# Tuning a minibinder against Planktothrix ComFB

A phenylalanine, set in a helix among methionines and arginines, is the most distinctive residue of this site on the late competence development protein ComFB from Planktothrix.

Target sequence: MKNIQQNEPVYGFRNAMEELALEELERQLQNLPPELVQSINQIDVITYALNRLPPLYASTEEGYQWQQQQARKSMKGFIYRMIKLSIKVSQRQGKVFSIPLKVSQQLIGQDLKFLSENS

The starting design is a helical minibinder of 75 residues: MKKEIRDAVEKKIKEVRAKERPDDKDFEQNADIVAALNQLHSQAVAAGEDETAEEIQGYINELKDLNQAIADMHS

Predicted structure:
């Protein structure tokens, strides 16, 4: 079968709210003592917030940039308050045994392997 | 959607809209309701109850719009 070395476009979709929420979280953490920052599970904060914020999915670079631009104009306060709430909630929750979700880096490596083998 | 849940959600929305200055407690309560409705939405989708899922999504969107408005008032 034809090799993955073909110059194929990579198709995808992204929620522009993810970057906006991460930026706001970083901003708020800079105003906290480092000891407190170390006690905050930032992944839990972002997932809590993203489930409660409007999604801003885009399938094109132009759409993604436009969504971010509009959200920076009109949703900054909403994102600010949601991140603030999410941090507060994360500090109230007790310990929960859990297995962290594995990130896509291993999948990306396997995907590249599959592409090189099947192309 | 169960009538009792619909009535409670609509009551909360009407209550917040009637306030001149909804506060951080309203914001948190709306966010909590959104999380609960997300679970009900997933259940409706899994059960193939498309009209119920659309109704729940409408309330989710309305509550998020409300929180946008609360944030705008206090920004």
């Amino acid at each position: 079968m034809k090799n993955i070395q073909q110059n194929e476009p990579v198709y995808g979709f992204r929620n522009a709210m993810e970057e906006l929420a991460l930026e706001e979280l970083e901003r708020q953490l800079q105003n906290l003592p480092p000891e407190l920052v170390q006690s905050i599970n930032q992944i839990d904060v972002i997932t809590y917030a993203l489930n409660r914020l409007p999604p801003l999915y885009a399938s094109t670079e132009e759409g993604y940039q436009w969504q971010q631009q509009q959200a920076r104009k009109s949703m900054k306060g909403f994102i600010y308050r949601m991140i603030k709430l999410s941090i507060k909630v994360s500090q109230r929750q007790g310990k929960v045994f859990s297995i962290p979700l594995k990130v896509s880096q291993q999948l990306i490596g396997q995907d590249l392997k599959f592409l090189s083998e099947n192309s | 959607m169960k009538k009792e849940i619909r009535d409670a959600v609509e009551k909360k929305i009407k209550e917040v809209r009637a306030k001149e200055r909804p506060d951080d407690k309203d914001f948190e309560q709306n966010a909590d309701i959104v999380a609960a409705l997300n679970q009900l939405h997933s259940q409706a989708v899994a059960a193939g109850e498309d009209e119920t899922a659309e109704e729940i999504q409408g309330y989710i969107n309305e509550l998020k719009d409300l929180n946008q408005a609360i944030a705008d008032m206090h920004s």

All structures and outcomes here come from computation, and none has been measured. Each trial makes its substitutions in the template, meaning the best design so far, and is compared with it.

## Trial 1: S75Q

With S75Q, the binder is predicted to be roughly on par with the template. A longer amide replaces Ser75 at the binder's C-terminus. Neither version has a reliable position on the target, so there are no contacts to compare, and the template stands.

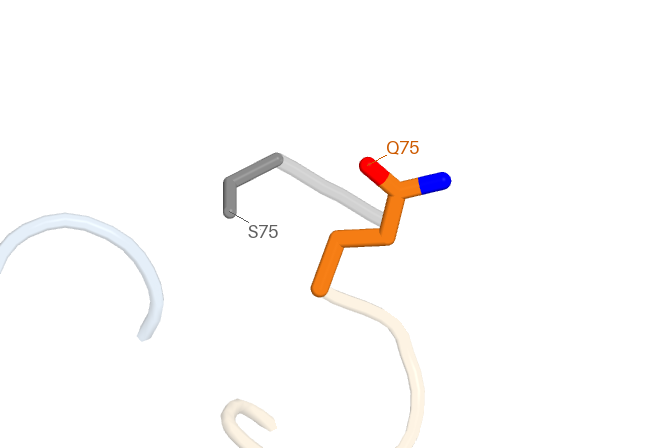
S75Q, with no target residue in range; in close-ups the old side chain is gray, the new one orange and the target blue. Dashes in these pictures mark polar contacts in a single prediction; some don't hold up in repeat predictions, and the text doesn't count them.

## Trial 2: N67R

Carrying N67R, the binder forms a weaker predicted interaction than the template. A long, positive side chain replaces a compact amide in the binder's third helix. Placement is uncertain for both, so contacts cannot explain the loss. Asn67 stays.

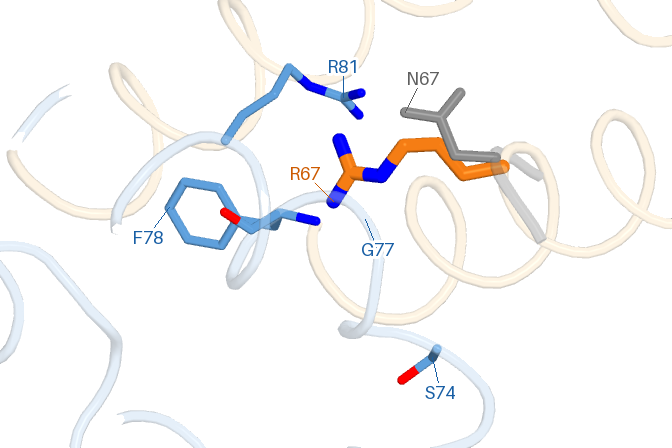
N67R near target Ser74, Phe78 and Arg81, with the old binder laid onto the new pose.

## Trial 3: A35I

With A35I, predicted binding goes down. Isoleucine adds β-branched bulk to the binder's second helix, where alanine is the better helix former. Either size or helix preference could matter, but neither design docks convincingly. Ala35 is kept.

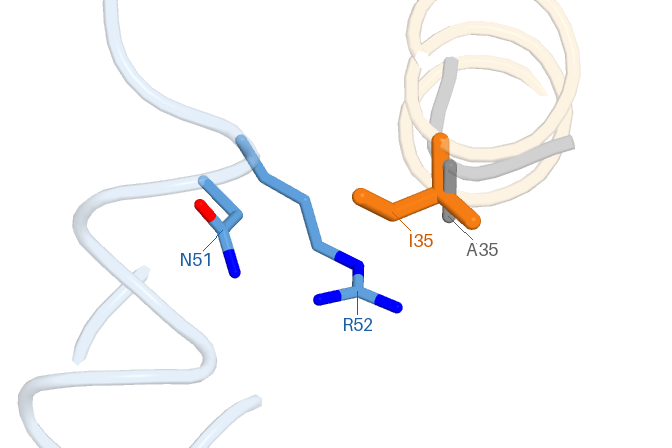
A35I beside target Asn51 and Arg52.

## Trial 4: A71T

In the presence of A71T, modelled binding appears diminished. Threonine brings a branch and a hydroxyl to the binder's third helix. The position may prefer a small side chain, though there is still no trustworthy complex in which to check. Ala71 remains.

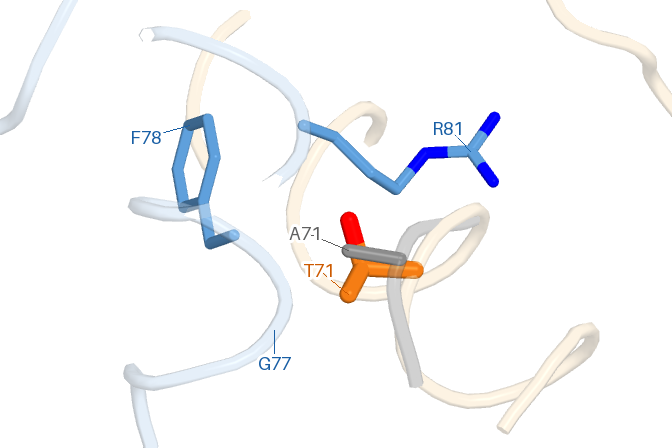
A71T beside target Gly77, Phe78 and Arg81.

## Trial 5: F27Y

F27Y worsens the expected affinity. The only addition is a hydroxyl on the ring of the binder's Phe27, in the second helix. That would be costly to bury without a partner, but with both poses unresolved this is conjecture. The template is unchanged.

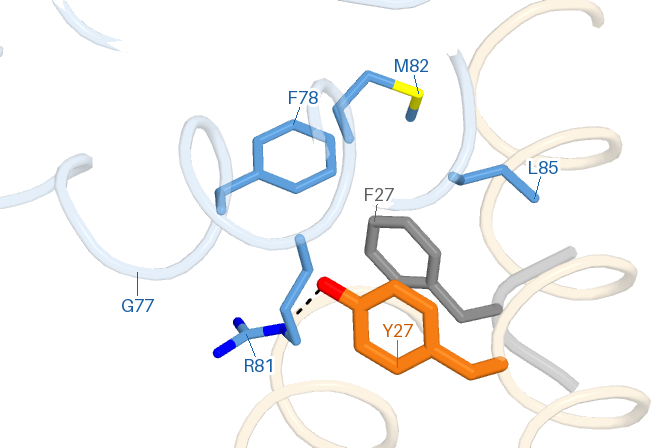
F27Y among target Phe78, Arg81, Met82 and Leu85.

## Trial 6: K64R

With K64R, the binder is predicted to be far tighter than the template. For the first time it settles into a credible pose. Arg64, in its third helix, hydrogen-bonds to the backbone of target Leu53 and rests against Leu53 and Pro54.

Lysine has the same charge, so the gain probably comes from shape: the broad, flat guanidinium can cover this loop while donating to a carbonyl. This variant becomes the template.

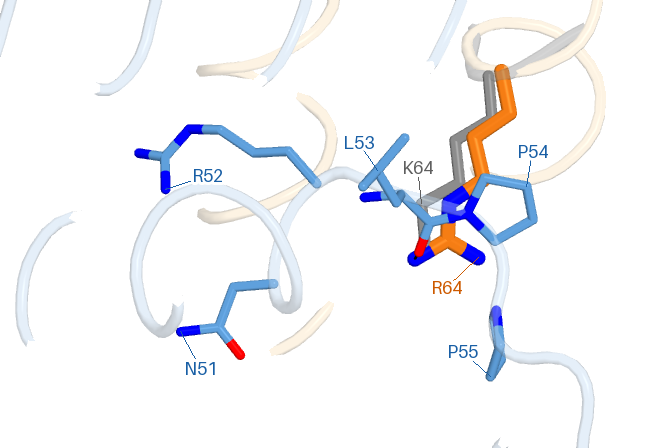
K64R beside target Arg52, Leu53 and Pro54.

## Trial 7: D32T

Carrying D32T, the binder interacts more weakly in the model. Asp32, on its second helix, makes a hydrogen bond to target Tyr48 and a salt bridge with target Arg52, whereas threonine holds no lasting contact. A neutral hydroxyl apparently cannot replace a carboxylate that serves both partners. Asp32 stays.

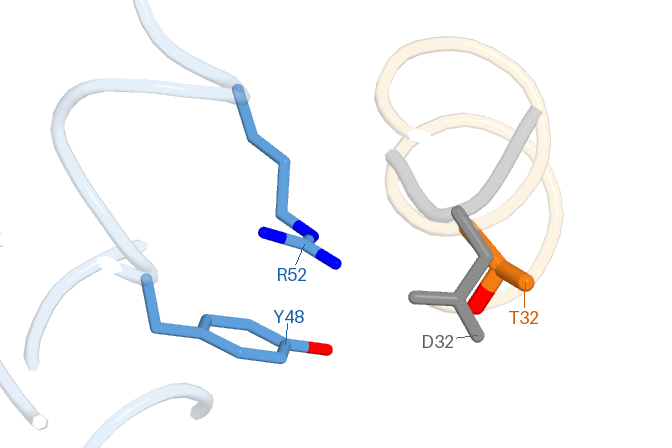
D32T facing target Tyr48 and Arg52.

## Trial 8: V34E

With V34E, predicted binding drops sharply. The binder's Val34, also in the second helix, only grazes target Asn51 and Arg52, yet with glutamate the complex is no longer well defined. So light a contact hardly explains this. Perhaps the valine supports the binder's own packing, or sits somewhere too enclosed for a charge. It is retained.

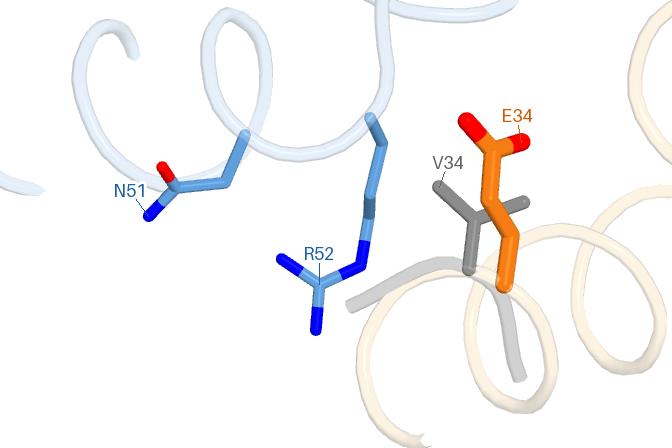
V34E beside target Asn51 and Arg52.

## Trial 9: A8Y

In the presence of A8Y, computed binding appears essentially unaffected. Position 8 is in the binder's first helix, and neither alanine nor tyrosine engages the target consistently. The ring seems tolerated but has nothing to contribute, so it is not carried forward.

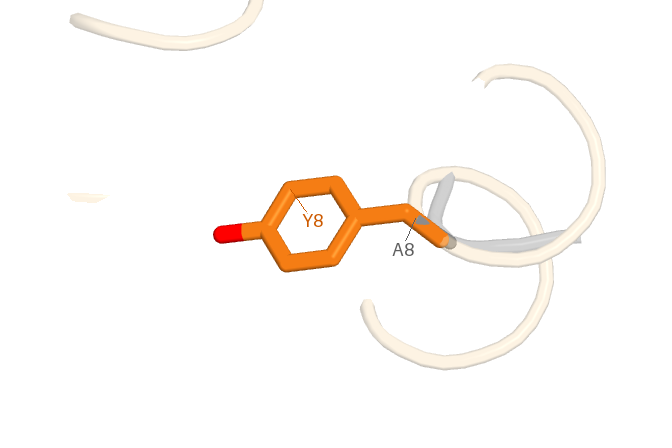
A8Y, with no target residue close enough to draw.

## Trial 10: D32S/N67L/A71K

D32S/N67L/A71K leaves the expected affinity much worse. In the template, the binder's Asp32 holds target Tyr48 and Arg52, while its Asn67 and Ala71 lie against target Phe78. The variant has no dependable pose.

Serine removes the carboxylate, leucine removes an amide, and lysine puts a long cation where a methyl group met the ring. The loss cannot be apportioned among them, and all are dropped.

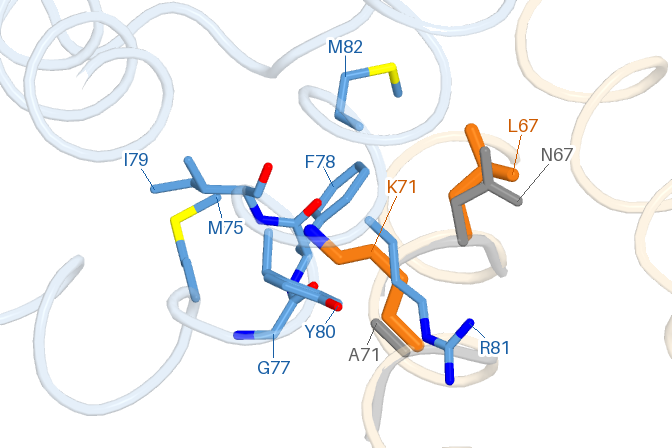
N67L and A71K near target Phe78 and Arg81, with the variant laid onto the template's pose.

## Trial 11: K25E

With K25E, the binder is predicted to be tighter than the template. Contacts do not account for it, since neither residue at this position in the binder's second helix touches the target steadily. Longer-range electrostatics may be responsible: the site presents Arg52, Arg81 and Arg92, and a more negative binder should complement them. Glu25 joins the template.

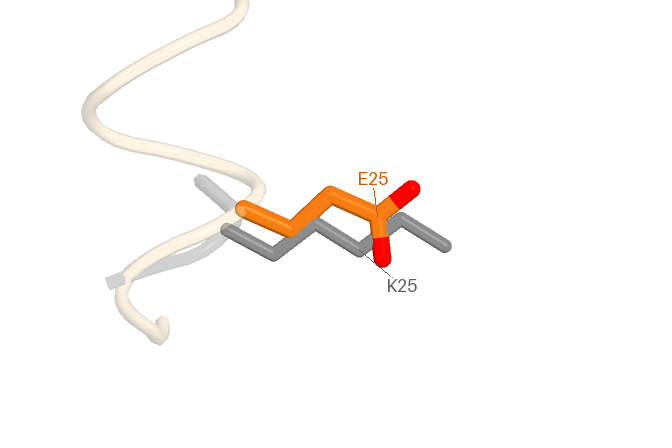
K25E, with no target residue close enough to draw.

## Trial 12: E28R/D32E/R64K

Carrying E28R/D32E/R64K, the binder forms a far weaker predicted interaction. The model can no longer place it with confidence. In the template, its Glu28 lies on target Leu85 and pairs with Arg92, so arginine here would oppose like charges.

Glutamate at binder position 32 keeps the charge but may overshoot target Tyr48 and Arg52. Lysine at 64 undoes the substitution that engaged the target's Leu53–Pro54 loop. Any of these could contribute, and none is kept.

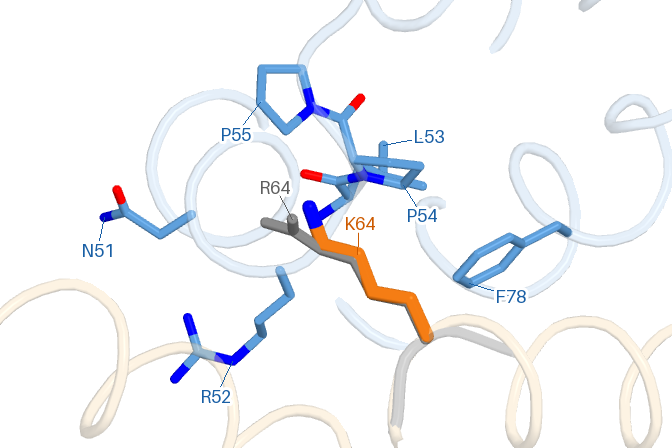
R64K near target Leu53, Pro54 and Phe78, with the variant laid onto the template's pose.

## Trial 13: Q29E/R64L/S75Q

With Q29E/R64L/S75Q, predicted binding rises sharply. The pose shifts, and the binder's Leu64 gives up arginine's backbone hydrogen bond but keeps the packing against target Leu53 and Pro54 and now reaches Phe78. Binder Gln75 brushes target Gly77 and Arg81, where serine had no stable contact. Position 29 makes no persistent contact before or after, though glutamate adds negative charge.

Leucine bridging the nonpolar loop and the ring is an attractive explanation, and would mean that covering this patch matters more than the hydrogen bond. No variant isolates it, however. All three substitutions enter the template.

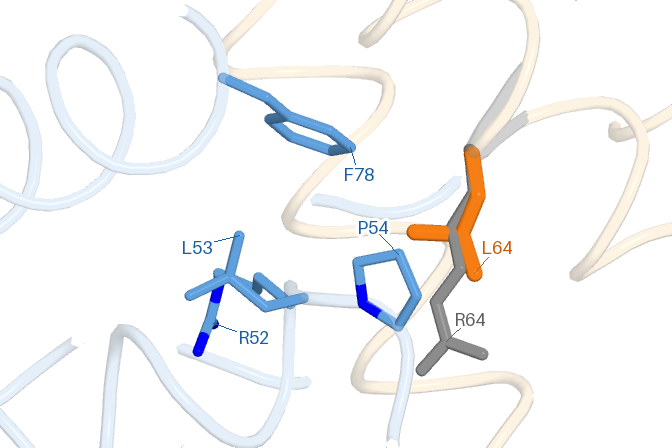
R64L beside target Leu53, Pro54 and Phe78, with the old binder laid onto the new pose.

## Trial 14: Q39T

In the presence of Q39T, modelled binding appears about the same. The pose moves, but neither glutamine nor threonine at this position in the binder's second helix keeps hold of the target. With no interaction gained or lost there, the template retains Gln39.

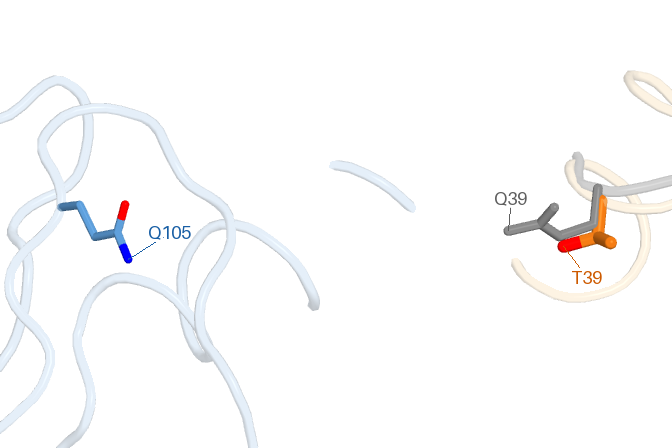
Q39T near target Gln105.

## Trial 15: A8F/V34I/H74N

A8F/V34I/H74N worsens the expected affinity. In a shifted pose, the binder's Ile34 packs against target Arg52, which valine only skimmed, and its Phe8 stays out of the interface, as tyrosine did. Binder His74 had leaned on target Arg81 and hydrogen-bonded to it through its own backbone; asparagine does neither.

Losing the Arg81 contact is a plausible cause, though the extra bulk at 34 or the shift could also count. The set is discarded.

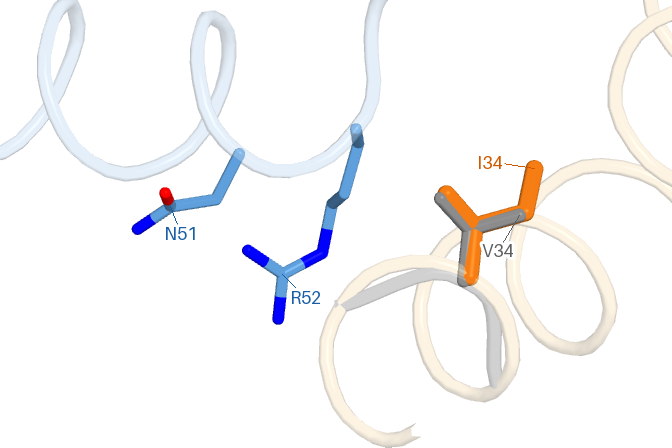
V34I beside target Asn51 and Arg52.

## Trial 16: D24E/D32N/N38K

With D24E/D32N/N38K, the binder is predicted to be far looser than the template. No convincing pose survives. Along the template's second helix, Asp24 pairs with target Arg81, Asp32 binds target Tyr48 and Arg52, and Asn38 hydrogen-bonds to the backbone of target Asn51.

The substitutions lengthen the first acid, neutralize the second and swap a short amide for a flexible cation. These polar contacts probably depend on both reach and charge, but the individual costs are unknown. The template stands.

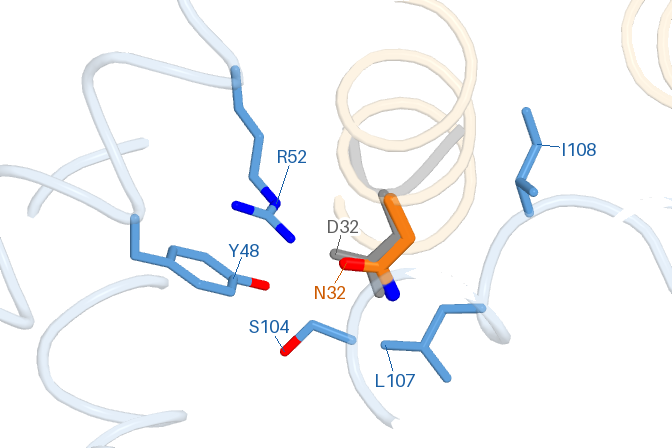
D32N near target Tyr48 and Arg52, with the variant laid onto the template's pose.

## Trial 17: A71L

Carrying A71L, the binder interacts far more weakly in the model. Its Ala71 sits directly against target Phe78, and with leucine the docking becomes uncertain. Leucine is nonpolar and favors helices, so size is the likely problem. That fits the losses with threonine and with the lysine-containing variant: there seems to be room for only a methyl group. Ala71 stays.

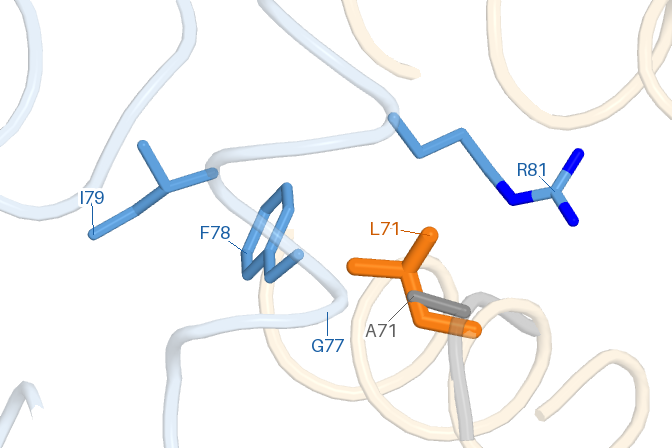
A71L near target Gly77, Phe78 and Arg81, with the variant laid onto the template's pose.

## Trial 18: D24K

With D24K, predicted binding falls steeply. The binder's Asp24 forms a salt bridge with target Arg81, while the lysine variant finds no reliable pose. Reversing the charge presumably turns attraction into repulsion. The earlier glutamate came with other substitutions, so whether a longer acid would serve remains open. Asp24 is kept.

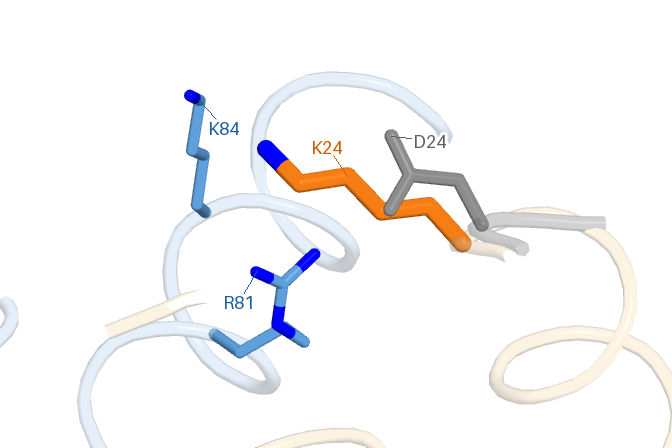
D24K near target Arg81 and Lys84, with the variant laid onto the template's pose.

## The best design

The best design comes from trial 13 and differs from the start by K25E/Q29E/K64L/S75Q. It has a confidently modelled interface and is predicted to bind far better than the starting design.

Final sequence: MKKEIRDAVEKKIKEVRAKERPDDEDFEENADIVAALNQLHSQAVAAGEDETAEEIQGYINELLDLNQAIADMHQ

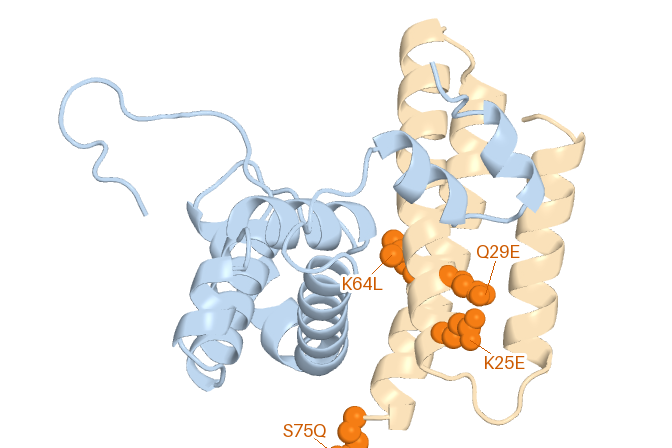
The final complex, with the target pale blue, the binder pale orange and side chains that differ from the start as orange spheres.

## What this target wants

The predictions favor a close fit around target Phe78, supplied by the binder's Phe27, Leu64, Asn67, Gln68 and Ala71. Phe27 also covers target Arg81, Met82 and Leu85, and Gln68 hydrogen-bonds to the backbone of target Ser74. Binder position 64 needs to cover target Leu53 and Pro54: arginine does so, and leucine, present in the best design, also reaches the ring.

Around this center, the models favor acids opposite the target's arginines: Asp24 for Arg81, Glu28 for Arg92, and Asp32 for Arg52 and Tyr48. Extra negative charge at binder position 25 helps without direct contact. The binder's small Ala31 and Ala35 lie against target Arg52, its Asn38 bonds to the backbone of target Asn51, and its His74 rests on target Arg81.

The predictions argue against bulk at binder positions 35 and 71, tyrosine at 27, glutamate at 34, lysine at 24 or 64, arginine at 67, and giving up Asp32.